Scientist: The target is an acetyltransferase (GNAT) family protein from Eubacteriales, possibly a single domain of it: MQVTIRPIQESDYAAVSAIWRDVLDIYNATEQSVAEIYAQMAQDNHYHTFIAETDGKVVGLVTVVKVLAIGHPGGYIKMNGLGVLPEYRRLGIGKMLMDRVEQLALQEGAPYIGLASGIRRTEAHAFYERLGFQKTSFWFRKNLE

The starting minibinder is: VLVETKDYWVGYVGDWLVAAFFNKRLKKYQVYVRTLEGRKTIDVKSMEEAVRIAKEIVERLSQ

This is the structural model for those sequences.
């Protein structure tokens, strides 16, 4: 099985929306709403999405943004989502996607990659820790609805 | 497992990573080595030199 990591294309948006809904548990994601958001990201060179593809099928994705930061002239890379289809897990695809993000961070001169992961996503936490991520800060959320 | 494009080269030796790339912020070509003990970056003058040095490091670590 050969897996290719590549930038997202408009033709991927339907498969990407299914991953956000079914793997990343964004239950109100529609093909239209996801396509609109990715179209906006495509117009902004700080946003990057990489697709894992095998045999013409989209099987995983990672979306990141380069965030401007005081004290870090190269900014940092914030990961907004990482998902791999369940039937394609244990093949190293998540690591391949994160390696591509590390490549981006190195090329941008960003000193680190950061993310917020739901407190109950223990399998994801173990995955990130195996890749060298450390828990350093709390994510605080204030709901306005 | 290796990734090679005209803008990025990477080689792995176990959990060690050696990469050659252009750092857009510093406007420098660099070789980056990550091990369990730490990481090191070396500035070089061209992408060709970065890849050559990175490949040499991978060969030494693989012995």
């Amino acid at each position: 099985m050969q897996v290719t990591i590549r930038p997202i294309q408009e033709s991927d948006y339907a498969a990407v929306s299914a991953i956000w809904r079914d793997v990343l548990d964004i239950y109100n994601a529609t093909e239209q709403s996801v396509a609109e958001i990715y179209a906006q990201m495509a117009q902004d060179n700080h946003y990057h999405t990489f697709i894992a593809e095998t045999d013409g099928k989209v099987v995983g994705l990672v979306t990141v943004v380069k965030v401007l930061a005081i004290g870090h002239p190269g900014g940092y890379i914030k990961m907004n989502g990482l998902g791999v289809l369940p039937e394609y897990r244990r093949l190293g695809i998540g690591k391949m996607l994160m390696d591509r993000v590390e490549q981006l961070a190195l090329q941008e001169g960003a000193p680190y990659i950061g993310l917020a992961s739901g407190i109950r996503r223990t399998e994801a936490h173990a995955f990130y820790e195996r890749l060298g991520f450390q828990k350093t800060s709390f994510w605080f959320r204030k709901n306005l609805e | 497992v290796l990734v090679e494009t005209k803008d990025y080269w990477v080689g792995y030796v176990g959990d060690w990573l050696v990469a050659a790339f252009f750092n857009k912020r510093l406007k420098k070509y660099q070789v980056y080595v990550r091990t369990l003990e730490g990481r090191k970056t070396i500035d070089v003058k061209s992408m060709e030199e970065a890849v050559r040095i990175a490949k040499e490091i991978v060969e030494r670590l693989s012995q």

Colleague: Every structure and binding outcome here is computed, not measured.

Scientist: The first round makes A19V and N23H in the binder's third strand. A19 grazes target L106, and N23 brushes target residues L106 to G109. Is the variant predicted to bind more strongly or more weakly than the starting design, our template?

Colleague: More weakly, with no reliable pose. Both side chains grow, so crowding is possible, but their effects can't be separated.

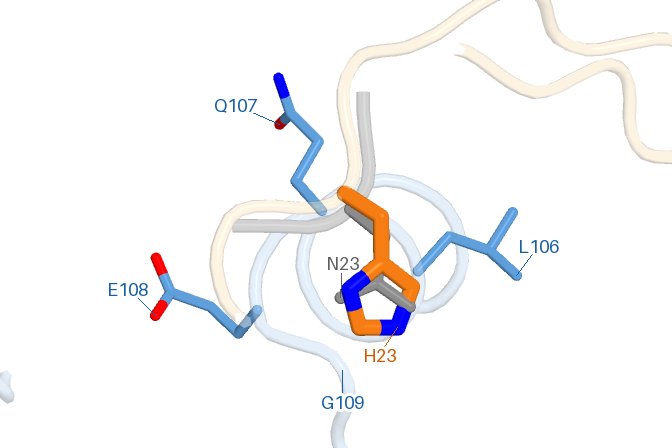
N23H beside target L106 to G109, with the old side chain gray, the new one orange and target residues blue. Here and below, any dashes link polar atoms that lie close in one sampled model; some don't hold up in repeat predictions, and the text doesn't count them.

Scientist: Next come A19P, F21S and R25H. Besides A19's light contact, F21 rests on target L106 and Q107, while R25 lies against target P73 and G74 and hydrogen-bonds to the G109 backbone. Is predicted binding preserved, improved or reduced?

Colleague: Reduced, and the binder's placement is uncertain. Proline may disturb the strand, and serine gives up a large nonpolar surface.

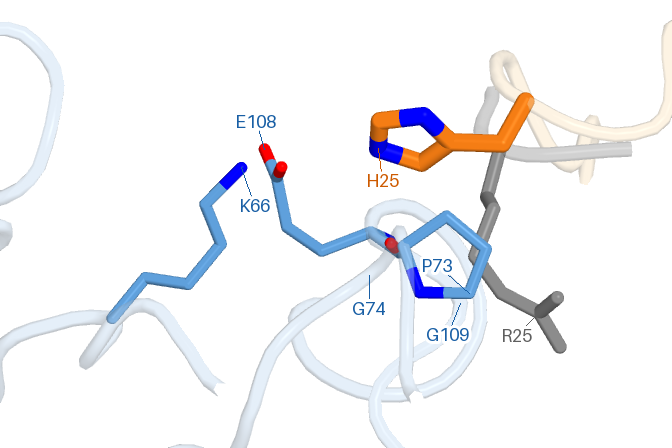
R25H with target K66, P73, G74, E108 and G109.

Scientist: L17Y, F22T and N23H alter residues that only skim the target, at E102, Q107 and L106 to G109 respectively. Where does this variant stand against the template?

Colleague: Behind it in the predictions, without a dependable pose. N23H recurs from the first round, but again has company, so the cause is unclear.

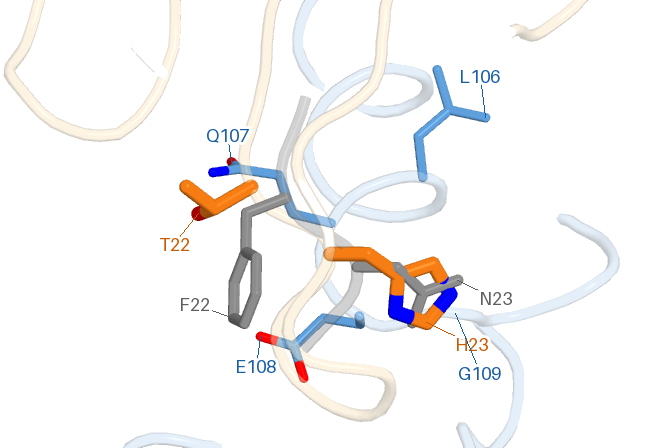
N23H and F22T near target L106 to G109.

Scientist: Take Y8F, Y12F and K24E. Y8 leans on target Q103 and Q107, and Y12 hydrogen-bonds to target D99. K24 packs against target Q107, shares a backbone hydrogen bond with it and forms a salt bridge with E108. A gain or a loss?

Colleague: A large predicted loss, leaving no trustworthy pose. Glutamate could repel E108, and phenylalanine lacks the hydroxyl that likely reached D99. Either might contribute.

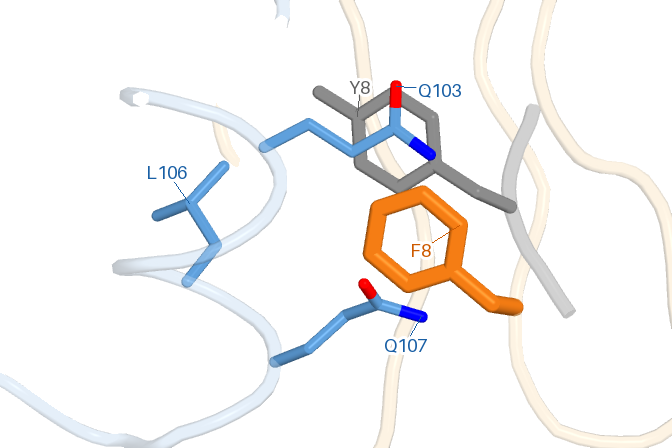
Y8F with target Q103, L106 and Q107.

Scientist: Is N23Q alone, at that light contact with target L106 to G109, likely to harm binding?

Colleague: Yes, it is predicted to, and the pose is unresolved. The amide survives but extends further, so this spot may have little room for larger side chains, histidine included.

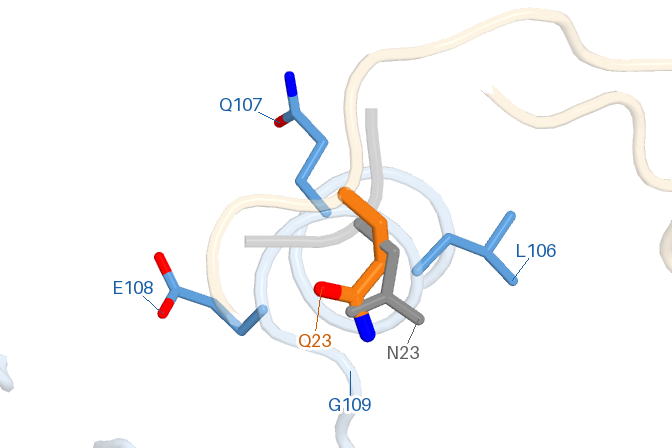
N23Q next to target L106 to G109.

Scientist: Y32, on the binder's fourth strand, sits against target L106. How would you summarise Y32M?

Colleague: Reduced binding in the model, with no convincing placement. Flexible methionine may be a poor substitute for a flat ring.

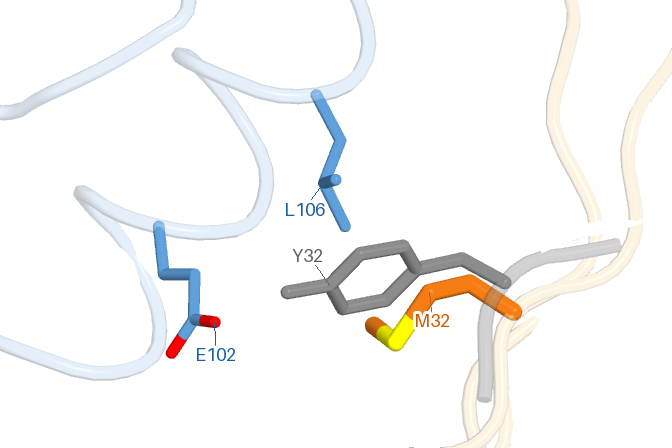
Y32M with target E102 and L106.

Scientist: And Y32L, at the same contact with L106: a stronger binder than the template, or a weaker one?

Colleague: Much weaker, by prediction, and again without a settled pose. Two nonpolar replacements fall short, suggesting that tyrosine's ring or hydroxyl matters.

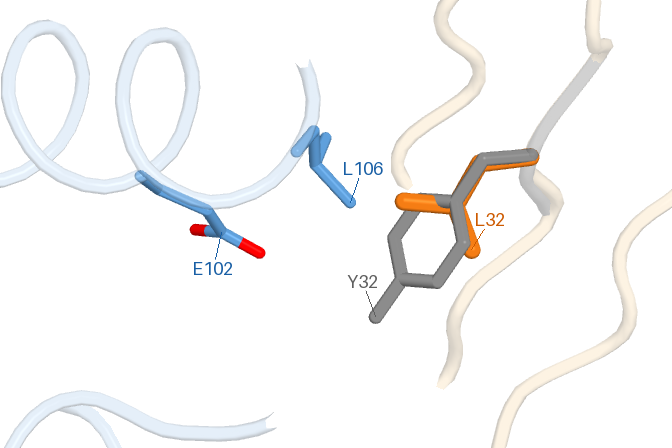
Y32L laid onto the earlier design's pose, near target E102 and L106.

Scientist: Now D7Q and R25K, both in binder loops. D7 makes a backbone hydrogen bond to target Q107, and R25 meets target P73, G74 and G109. Is binding preserved, improved or reduced?

Colleague: Predicted binding is reduced, and no clear pose emerges. Lysine keeps the positive charge and glutamine removes a negative one, but neither swap can be singled out.

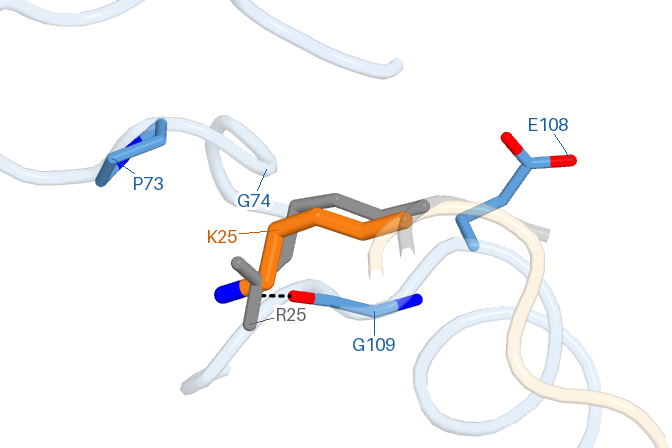
R25K with target P73, G74, E108 and G109.

Scientist: V3, on the binder's first strand, has no lasting target contact. Where does V3Y stand?

Colleague: About level with the template in predicted binding. The tyrosine reaches target I5, apparently to little benefit, and isn't kept.

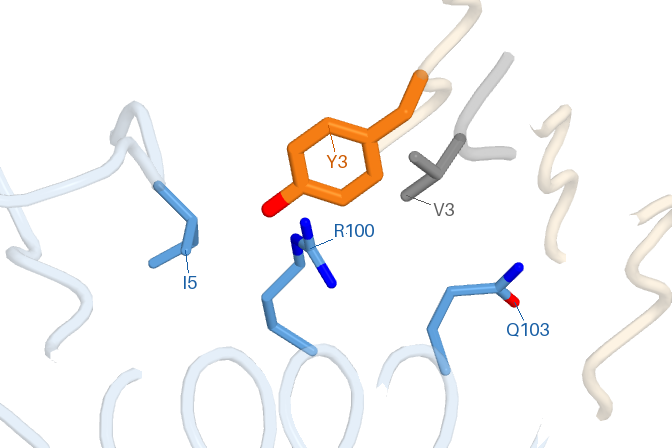
V3Y with target I5, R100 and Q103.

Scientist: Would F21L, where the ring covers target L106 and Q107, be a gain or a loss?

Colleague: A computed loss, with the placement in doubt. Leucine is still hydrophobic, but probably covers this patch less fully.

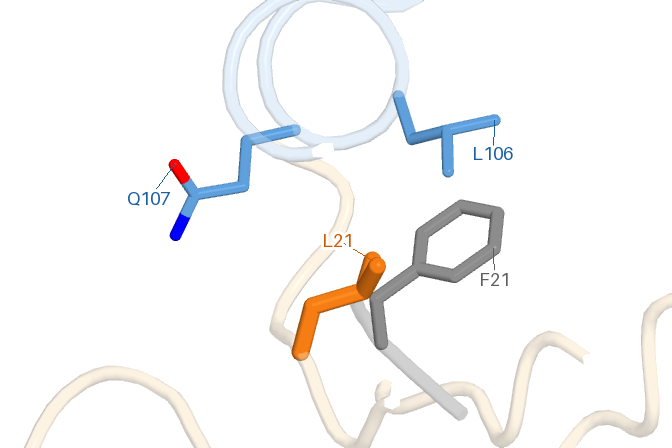
F21L beside target L106 and Q107.

Scientist: Is F21R, at that same patch, likely to be harmful?

Colleague: Yes, predicted binding falls sharply and no credible pose remains. Burying a charge against L106 would be costly. Together with leucine's result, this suggests a preference for the aromatic ring.

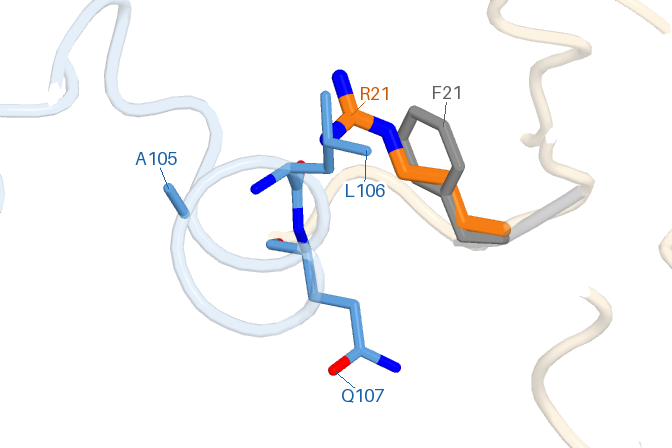
F21R laid onto the earlier design's pose, near target A105, L106 and Q107.

Scientist: R25Q changes the residue lying on target P73 and G74 and bonding to the G109 backbone. What is the consequence for binding?

Colleague: It is enhanced in the prediction, and this becomes the template. Glutamine keeps the packing on P73 and G74 without the G109 bond. The contacts don't explain the gain, though shedding a positive charge near target K66 might help.

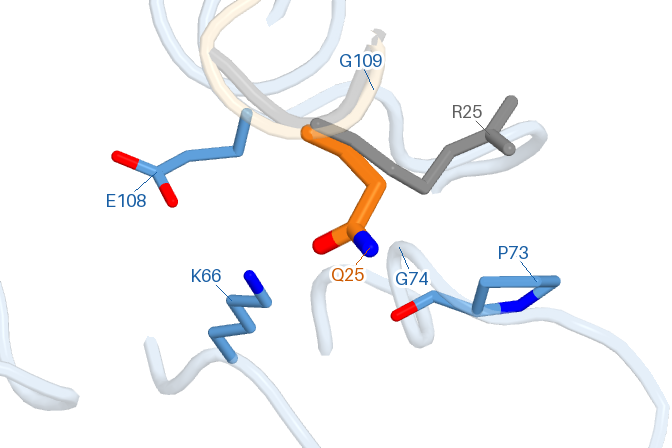
R25Q with target K66, P73, G74, E108 and G109.

Scientist: G11, in the binder's second strand, makes no consistent target contact. Is G11S stronger or weaker than the new template?

Colleague: Far weaker, as modelled. Serine makes no consistent contact either, although binder Y8 gains a hydrogen bond to target R100, and binder V10 and Y12 settle against Q103 and D99. Those additions don't explain the drop; perhaps the binder's fold needs glycine here.

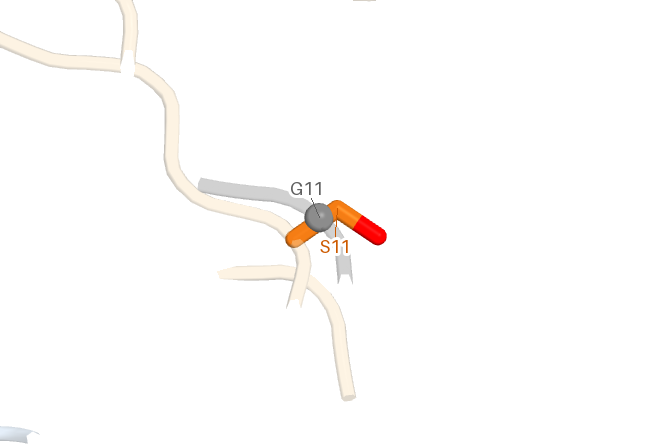
G11S with the old binder laid onto the new pose, and no target residue close enough to draw.

Scientist: Consider Y8A with V18I. Y8 packs against target Q103 and Q107, while V18 has no regular contact. Is binding preserved, improved or reduced?

Colleague: Improved, according to the prediction, and both swaps enter the template. A8 only grazes Q103 and I18 still lacks a regular contact, but binder L2 now nestles against target I5, M96 and D99. Removing the ring may let the binder settle differently, or isoleucine may firm up its fold.

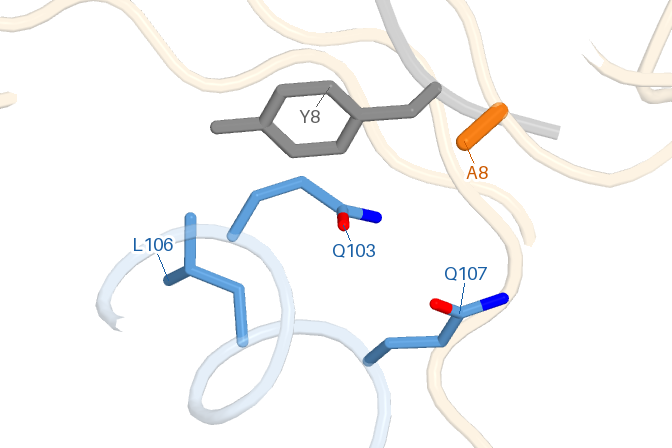
Y8A with target Q103, L106 and Q107.

Scientist: Then V10G, Y12E and L17F. In this template V10 rests on target Q103, Y12 packs against and hydrogen-bonds to target D99, and L17 just brushes D99. Where does the variant stand?

Colleague: Ahead in predicted binding, so all three carry forward. E12 forms a salt bridge with target K95 and packs against M96 and D99, despite sharing D99's charge. F17 spreads across target D99, E102 and Q103. G10 hardly meets Q103, but binder V3 now packs there and binder A20 gains a backbone hydrogen bond to it. The sheet may fit the target helix more closely, though no single swap can take the credit.

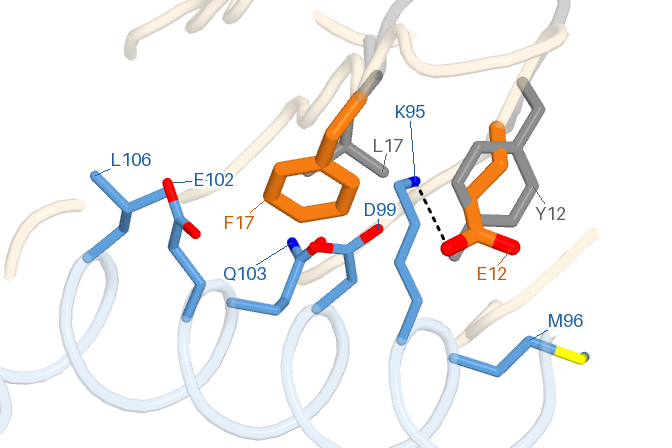
Y12E and L17F with target K95, M96, D99, E102, Q103 and L106.

Scientist: What about D7E, E12R and A20L? D7 now only skims target Q107, E12 pairs with K95 beside M96 and D99, and A20 has its backbone bond to Q103. A gain or a loss?

Colleague: A large loss in the model. R12 forms a salt bridge with D99 but sits close to positive K95. L20 loses the Q103 bond, and E7 has no steady partner. Binder K24 gains packing on target Q107, while binder L2 slips off M96 and D99, and V3 off R100. Charge repulsion or leucine's bulk could be displacing the sheet.

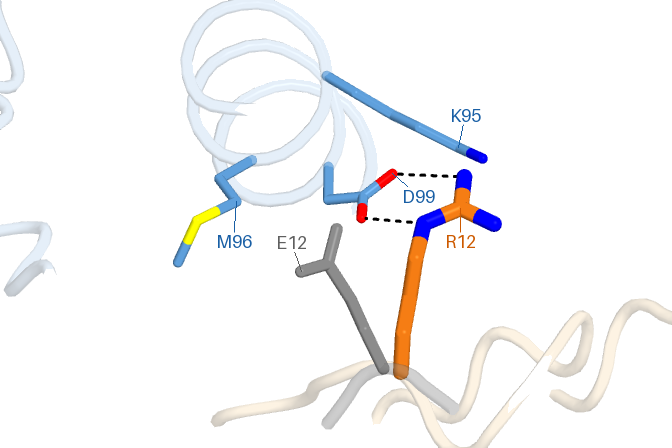
E12R with target K95, M96 and D99.

Scientist: Now L2Y, F17L and Q25K. L2 contacts target I5, M96, D99 and R100, and F17 covers D99, E102 and Q103. Q25 lies on target P73, G74 and G109 and hydrogen-bonds to the E108 backbone. Are these swaps likely to be harmful?

Colleague: Yes, predicted binding is much weaker. Y2 keeps I5 and R100 and gains a hydrogen bond to Q103, but leaves M96 and D99. L17 loses Q103, K25 loses G74 and the E108 bond, and binder R34 stops packing on target E102. Several small losses may add up.

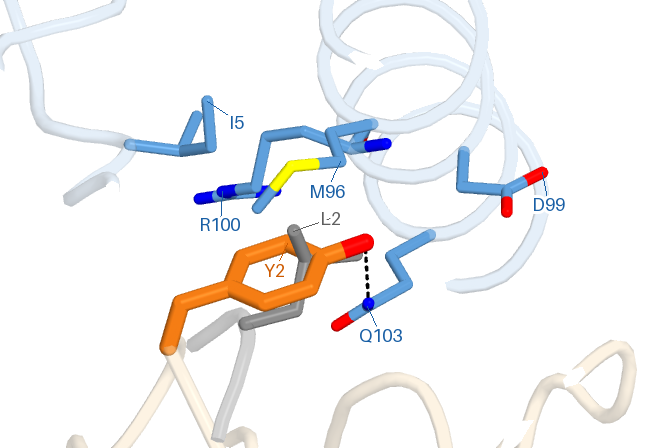
L2Y with target I5, M96, D99, R100 and Q103.

Scientist: Which design is best overall?

Colleague: The one carrying Y8A, V10G, Y12E, L17F, V18I and R25Q. It is predicted to bind far better than the start, with a confidently modelled interface: VLVETKDAWGGEVGDWFIAAFFNKQLKKYQVYVRTLEGRKTIDVKSMEEAVRIAKEIVERLSQ

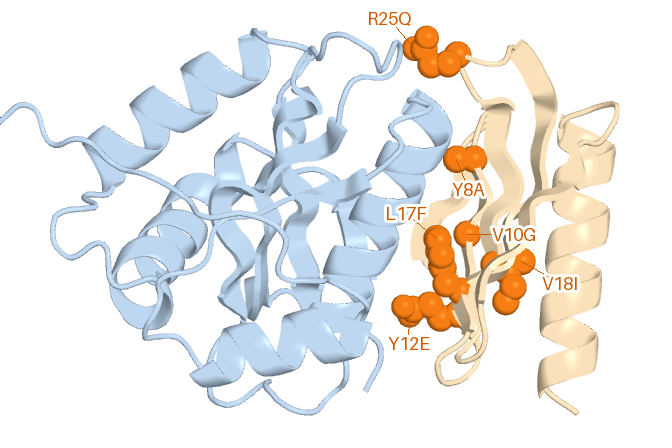
The final complex, target pale blue and binder pale orange, with side chains changed from the start as orange spheres.

Scientist: So what does this target want from a binder?

Colleague: The predictions favor a sheet lying along the target helix from K95 to E108. Single swaps support phenylalanine at binder position 21, over L106 and Q107, and tyrosine at 32, which in the best design packs on L106 and hydrogen-bonds to E102. They also favor neutral glutamine over arginine at 25, against P73 and G74.

With less certainty, they favor leucine at binder position 2 against I5 and M96, phenylalanine at 17 across the helix, and small residues at 8, 10 and 20. The modelled charges pair up: binder E12 with target K95, binder K24 with target E108, and binder R34 with target D99 and E102. Backbone hydrogen bonds from binder W9 and A20 to Q103, and K24 to Q107, complete the fit.

The predictions argue against replacing the rings at binder positions 21 and 32, enlarging G11 or N23, and, more tentatively, reversing the charges at 12 or 24.